# Shaping a minibinder against a primase C-terminal 2 domain

A tyrosine on a helix of the target marks the centre of this site. Nonpolar side chains lie nearby, and loops bearing lysines and glycines flank them. The target is a bacterial Primase C-terminal 2 domain-containing protein, possibly a single domain of it, and the binder is a helical miniprotein of 71 residues. All structures and outcomes here come from computational prediction, and none has been measured in an experiment.

Target sequence: MGKYGEVAVKAARYINECGDPRSAWEKASCEVFERGSSSQKKGCPKNAFLGLYGGKGKNATYAQAALAYLKANPNQNITADELWAIIMAGVHKAHNHQMDVVLSLYKEGLI

Starting binder: NKKEEKQEKAADEFIDEADKFSERLEKAKNKEEKKEIIEEFKKVLKPFIKKGTVNKKFAEIHFTTIITLVQ

Predicted complex (target, then binder):
Amino acid sequence: MGKYGEVAVKAARYINECGDPRSAWEKASCEVFERGSSSQKKGCPKNAFLGLYGGKGKNATYAQAALAYLKANPNQNITADELWAIIMAGVHKAHNHQMDVVLSLYKEGLI
Amino acid sequence: NKKEEKQEKAADEFIDEADKFSERLEKAKNKEEKKEIIEEFKKVLKPFIKKGTVNKKFAEIHFTTIITLVQ
Repeated sequence: MGKYGEVAVKAARYINECGDPRSAWEKASCEVFERGSSSQKKGCPKNAFLGLYGGKGKNATYAQAALAYLKANPNQNITADELWAIIMAGVHKAHNHQMDVVLSLYKEGLI
Repeated sequence: NKKEEKQEKAADEFIDEADKFSERLEKAKNKEEKKEIIEEFKKVLKPFIKKGTVNKKFAEIHFTTIITLVQ
């Protein structure tokens, strides 16, 4: 599990005590990365996470599509980069850990 | 390269439009209003596919995702 997958799993488990997904991500990302660092503040994985809990935006849309794919294709052994390639369907766009978030939560049974 | 940049820009524009329709669908009060918004989204989607500026598979994946989530 990569660092952004670890953040996502921790954040998902913090949602109820933090009261909202954004606060949960802040807490979890500060436990894994230094508070204020570029890694801690990285928007792509954060917005993918928020999209799985009601958030909007491009990365939220990608996260939702990835979850739909995983549910429709259970028992696939797929990497984060492979999942990103499927969601992009030939569009050339850099993967910035959005699928690390989705896959980690899915494999842990949290989504 | 120029072709890939055009495809990425068009995909970003499509997703931006899709996000607006998703928000409207979430706020819709009944099935009739949702149906009208879905039909409007289809009209917006057609030019993106017809021009070939957005990959048809990409558009279908994200359109279907949004429609499924708000029903």

The tyrosine is the target's Y62, and the binder's I15, F58 and H62 gather around it. The binder's first helix runs from target H92 and K93 at one end to target K56 at the other, while its third helix lies across target T61, Q64, A65 and I87 to V91. Each trial alters the parent sequence, meaning the best design so far, and is judged against it. Changes always refer to binder residues.

## Trial 1: H62→N

With H62→N in place, the binder is predicted to hold the target far more loosely. The histidine, on the third helix, packs against target T61 and Y62 and hydrogen-bonds to the backbone of target I87. The smaller asparagine keeps the packing but loses the link to I87, while binder I66 comes to rest on target T61. The lost link may contribute, though this trial cannot establish the cause. The parent sequence stays.

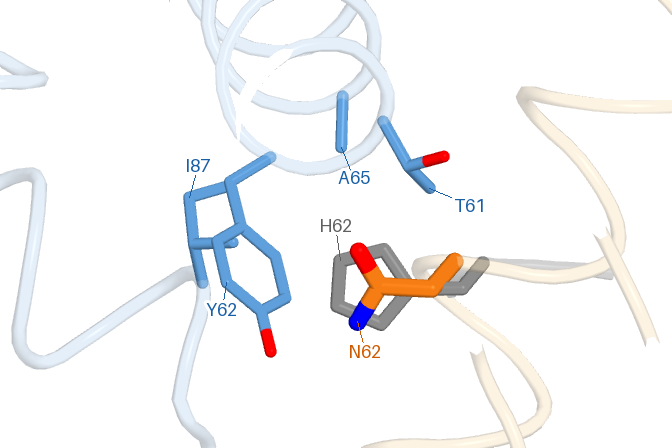
H62→N beside target T61, Y62, A65 and I87, with the old side chain in gray, the new one in orange and target residues in blue. Only one of the repeated predictions is pictured each time, with dashes for its possible hydrogen bonds; the text counts only contacts that most of the models share.

## Trial 2: H62→M

H62→M is likely an improvement. Methionine also gives up the hydrogen bond, but packs against target I87 as well as Y62. A flexible, nonpolar chain plausibly suits these neighbours, and the hydrogen bond is evidently dispensable. Binder N55 gains contact with target V91, and I66 with target T61. The gain comes despite the loss of polar links from binder E8 to target K93 and from binder S22 and E26 to target K56. M62 enters the parent sequence.

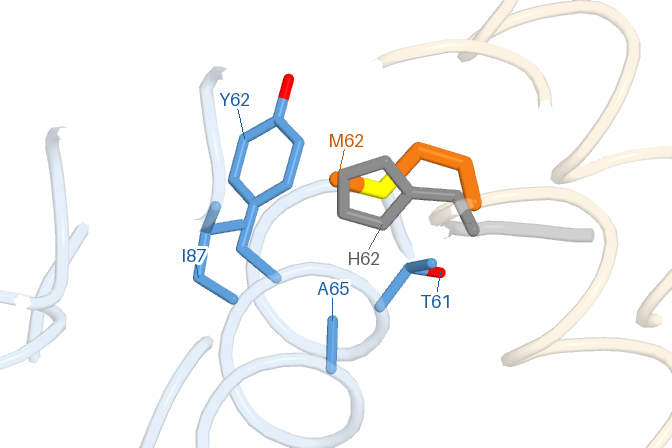
H62→M among target T61, Y62, A65 and I87.

## Trial 3: L69→K

Predicted binding after L69→K is about the same. The leucine, near the end of the third helix, leans on target Q64. Lysine preserves that packing and adds a hydrogen bond to it. Elsewhere, binder D19 hydrogen-bonds to target T61 and E26 pairs with target K56. Such polar links may earn little because water competes for them. L69 is retained.

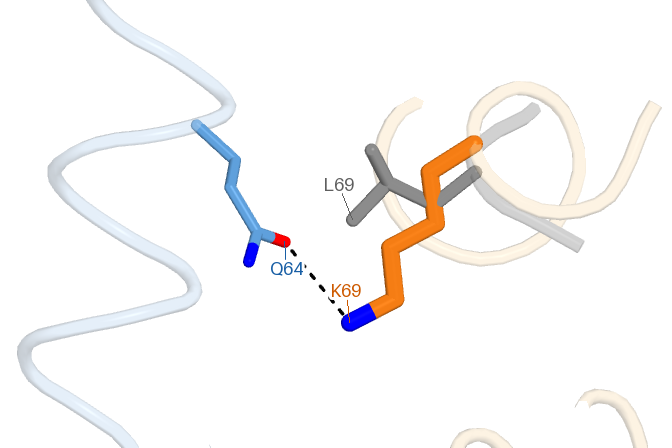
L69→K next to target Q64.

## Trial 4: E8→V and I66→H

Once E8→V and I66→H are introduced, the modelled binder grips the target much less tightly. On the first helix, E8 only grazes target V91, H92 and K93, whereas valine packs on K93. On the third, histidine touches target T61 as isoleucine does.

Binder D12 and E26 gain salt bridges to target K58 and K56, respectively, but the first helix loses packing: A11 leaves target V91, I15 leaves target T61 and D19 leaves target G57. This suggests a less snugly seated helix, although neither change can be blamed alone. Both are dropped.

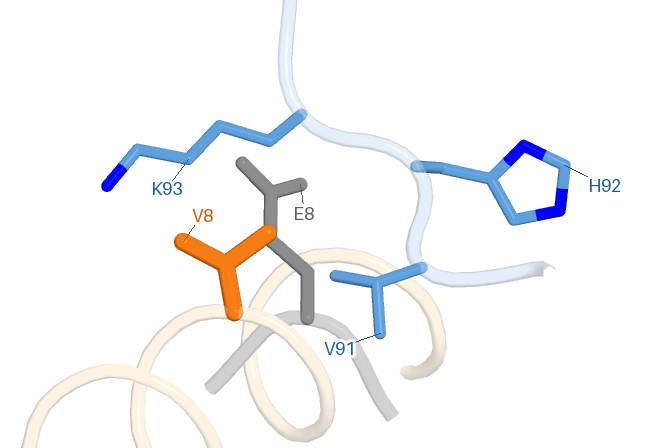
E8→V facing target V91, H92 and K93.

## Trial 5: E8→L and D12→Y

The pairing of E8→L and D12→Y is likely a major setback. In the parent sequence, D12 forms a salt bridge with target K93, and E8 lies close by. The variant has no reliably predicted placement on the target, so its contacts cannot be read. Removing both acids beside a lysine is a reasonable suspect, as is the added bulk. Neither change is kept.

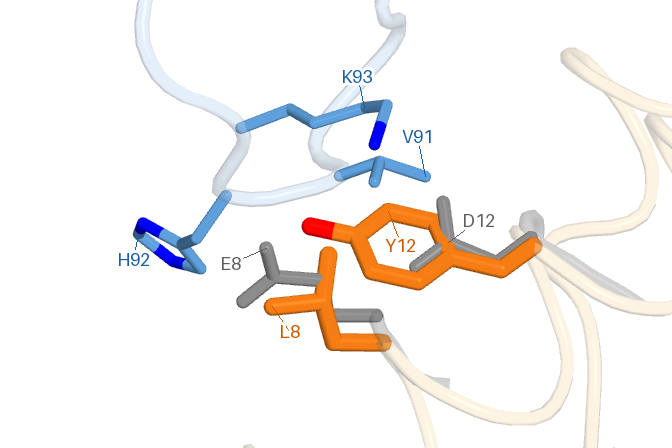
E8→L and D12→Y near target V91, H92 and K93, with the variant laid onto the earlier design's pose.

## Trial 6: F58→L

Computed binding after F58→L is far weaker. The phenylalanine projects from the third helix against target Y62, M88 and V91. With leucine, the prediction no longer settles on a trustworthy complex. Since leucine is also hydrophobic, the inference is that this patch needs the size or flat face of the ring. F58 stays.

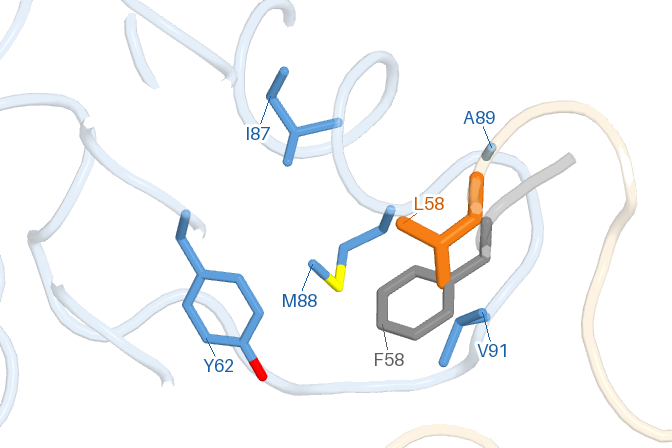
F58→L amid target Y62, I87, M88, A89 and V91.

## Trial 7: N1→S and I15→M

Carrying N1→S and I15→M, the binder is expected to bind more tightly. Neither residue at position 1 makes lasting contact with the target. At position 15, on the first helix, methionine packs on the same target residues as isoleucine: K58, T61 and Y62. Salt bridges also form from binder E8 to target K93 and from binder D16 to target K58.

An unbranched chain may settle more easily here, but the trial does not separate the two changes. Both join the parent sequence.

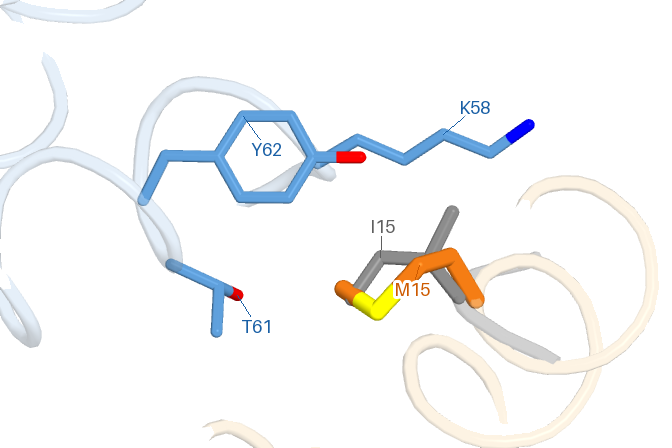
I15→M against target K58, T61 and Y62.

## Trial 8: D19→Y

D19→Y is likely a large step backward. The aspartate, one helical turn beyond M15, packs on target G57. Tyrosine touches both G57 and target K56, and binder E26 gains a salt bridge to K56, while A11 loses target V91. Glycine lets a partner approach the backbone closely, so a large ring may disturb the seating of the helix, though the contacts do not show this directly. The change is discarded.

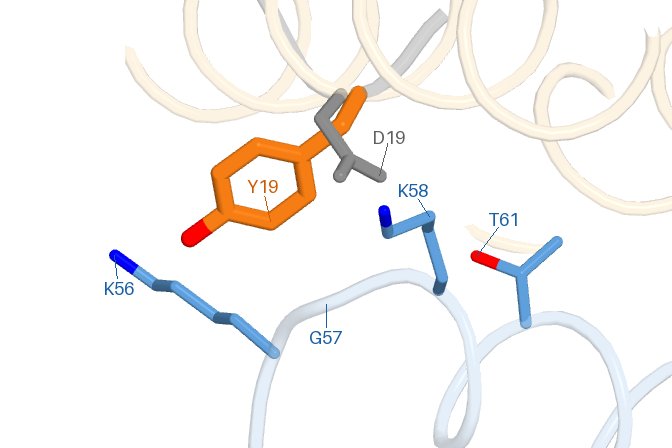
D19→Y beside target K56, G57, K58 and T61.

## Trial 9: E26→I

Binding after E26→I is predicted to be essentially unchanged. Toward the far end of the first helix, the glutamate just brushes target K56. Isoleucine packs against that lysine but cannot pair with its charge, and the new contact brings no evident benefit. E26 remains.

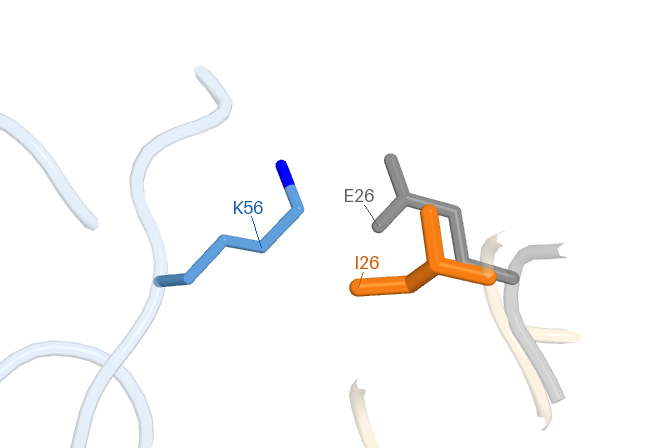
E26→I next to target K56.

## Trial 10: E26→F

With E26→F, the modelled binder holds the target much as before. The ring likewise replaces a glancing contact with packing on target K56. Tolerance of acidic, branched and aromatic side chains suggests a roomy position at the rim. The parent sequence is unchanged.

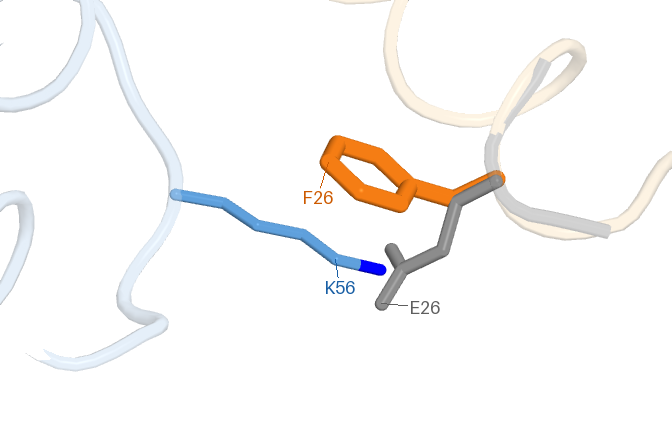
E26→F next to target K56.

## Trial 11: D19→T, E23→Y and N55→T

Together, D19→T, E23→Y and N55→T are likely an improvement. The compact T19 keeps the contact with target G57. E23 has no stable partner, whereas Y23 packs on target K56, whose long carbon chain can suit an aromatic face. In the loop before the third helix, T55 retains the asparagine's hydrogen bond to the backbone of target A89 and its packing on target V91, and adds target G90.

Binder Q7 and M62 also gain packing on target H92 and I87, respectively. The salt bridge to target K58 passes from binder D16 to D12, and A11 loses target V91, so that loss alone need not be harmful. Broader coverage of the target's loops may explain the gain, but no single change can claim it. All three enter the parent sequence.

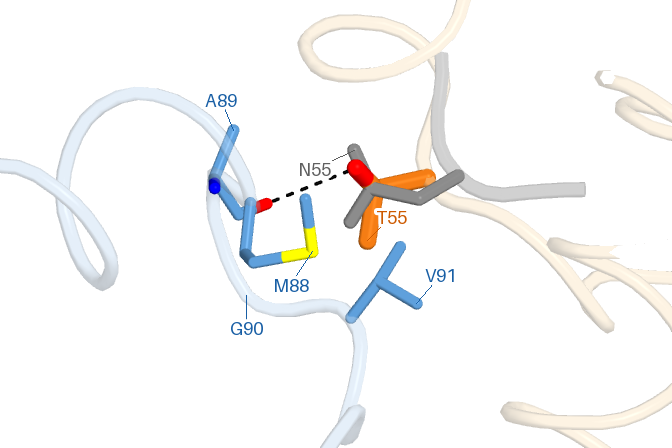
N55→T alongside target M88, A89, G90 and V91.

## Trial 12: E26→D

Predicted binding after E26→D holds level. The glutamate now packs on target K56, and aspartate does so while adding a salt bridge. Binder D16 regains its bridge to target K58, and T19 slips off target G57. The extra charge pairing yields no net advantage, and E26 is kept.

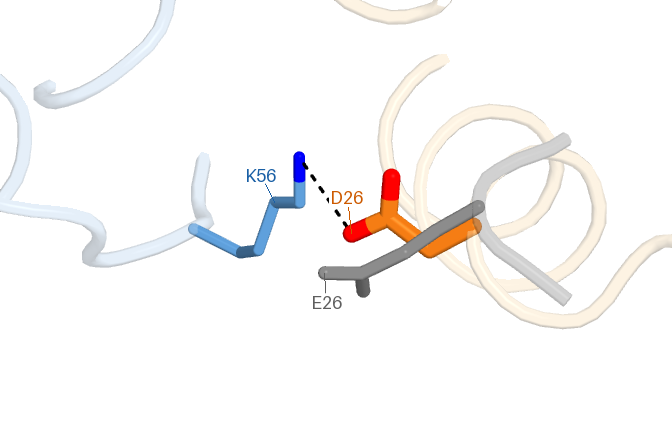
E26→D beside target K56.

## Trial 13: E4→K and E26→D

When E4→K accompanies E26→D, the binder is expected to bind as before. Near the start of the first helix, lysine packs on target H92 just as glutamate does. D26 again bridges to target K56, and T19 again loses target G57. Since E26→D alone is neutral, charge appears to matter little at position 4. Neither change is carried forward.

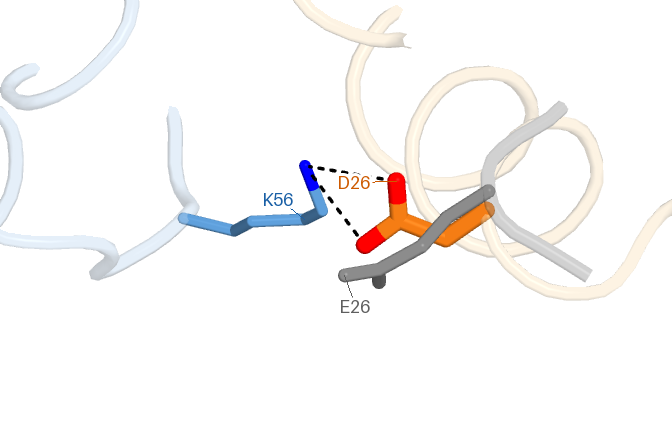
E26→D with target K56.

## Trial 14: M62→N

M62→N is likely a wash. Methionine packs on target Y62 and I87, and asparagine on target T61 and Y62. Asparagine makes those same contacts in trial 1, where it fares far worse than histidine, so contacts alone do not explain the difference. The changes accumulated since then may have made the interface less dependent on this position. M62 stays.

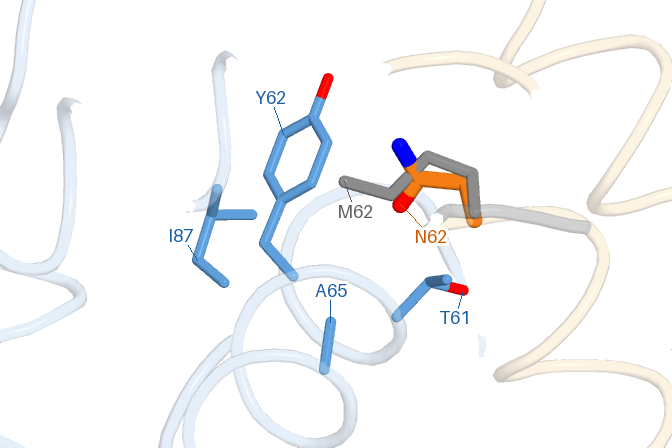
M62→N among target T61, Y62, A65 and I87.

## Trial 15: E17→I, M62→N and I66→V

Computed binding after E17→I, M62→N and I66→V is about the same. Position 17 makes no sustained target contact with either side chain. N62 again trades target I87 for T61, the shorter V66 scarcely reaches T61, and binder Q7 loses its packing on target H92. The interface seems able to absorb this trimming, but the parent sequence stands.

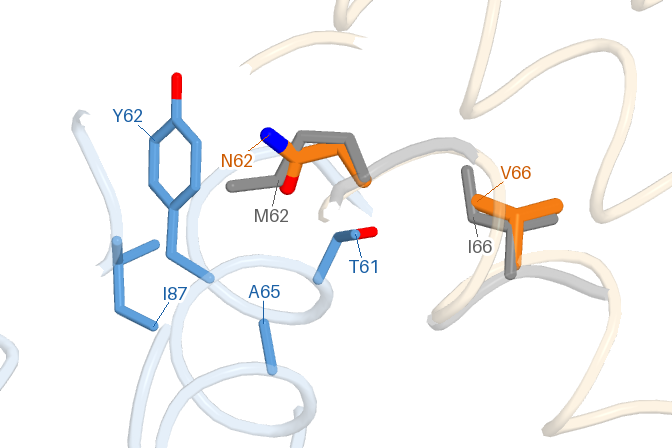
M62→N and I66→V near target T61, Y62, A65 and I87.

## Trial 16: E4→Q, Q7→T and F58→E

With E4→Q, Q7→T and F58→E combined, the binder is predicted to bind far more loosely. In the parent sequence, E4 and Q7 pack on target H92, Q7 also hydrogen-bonds to its backbone, and F58 rests on target Y62, M88 and V91. No dependable bound arrangement emerges for the variant. A carboxylate is a poor match for that nonpolar patch, and trial 6 makes the loss of the ring the leading suspect, though the other changes may contribute. All are set aside.

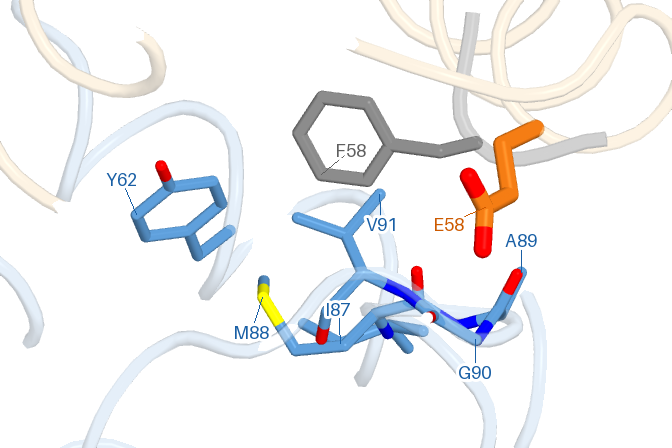
F58→E amid target Y62, I87, M88, A89, G90 and V91, with the variant laid onto the earlier design's pose.

## Trial 17: L69→V

L69→V likely makes no real difference. Valine packs on target Q64 as leucine does, while binder T19 loses target G57. Together with the lysine of trial 3, this suggests that Q64 accepts varied neighbours. L69 remains.

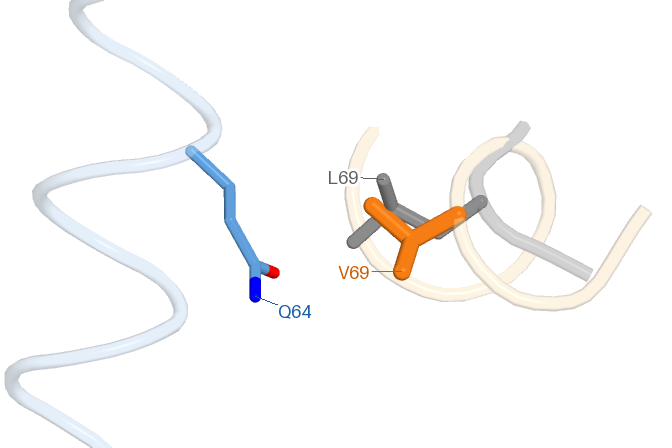
L69→V next to target Q64.

## Trial 18: T64→N

Modelled binding after T64→N is about the same. Neither side chain at this third-helix position engages the target steadily, which fits the result. Binder D16 gains a salt bridge to target K58, and T19 loses target G57. The change is not kept.

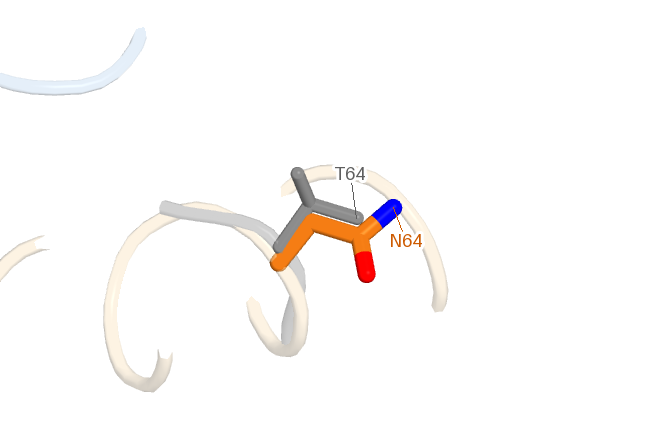
T64→N, with no target residue close enough to be drawn.

## The resulting design

The best design is the parent sequence established in trial 11, which carries N1→S, I15→M, D19→T, E23→Y, N55→T and H62→M. Its interface is confidently modelled, and it is predicted to bind far better than the starting design.

Final binder: SKKEEKQEKAADEFMDEATKFSYRLEKAKNKEEKKEIIEEFKKVLKPFIKKGTVTKKFAEIMFTTIITLVQ

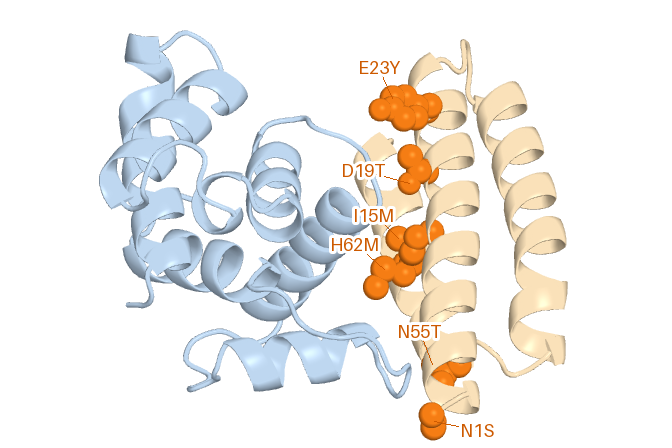
The whole final complex, with the target in pale blue, the binder in pale orange and side chains that differ from the start as orange spheres.

## What this target asks of a binder

The predictions favor a nonpolar centre built around target Y62. The clearest preference is for phenylalanine at binder position 58, against target Y62, M88 and V91. Methionine suits position 62, reaching target I87, although the improved design also tolerates asparagine. Methionine at position 15, across target K58, T61 and Y62, is favored as part of a paired change.

Around this centre, the predictions favor a compact residue at binder position 19 over target G57, tyrosine at 23 against target K56, and threonine at 55 along target A89 to V91, a combination supported only as a group. Acids at binder positions 8 and 12, facing target K93 and K58, appear worth preserving, though neither is tested alone. Positions 4, 26 and 69 tolerate the substitutions that isolate them, and extra polar links at the rim bring no predicted gain.

The changes to avoid, on these predictions, are shrinking or charging the ring at binder position 58, placing a bulky aromatic at 19, and exchanging the acids at 8 and 12 together for larger uncharged side chains.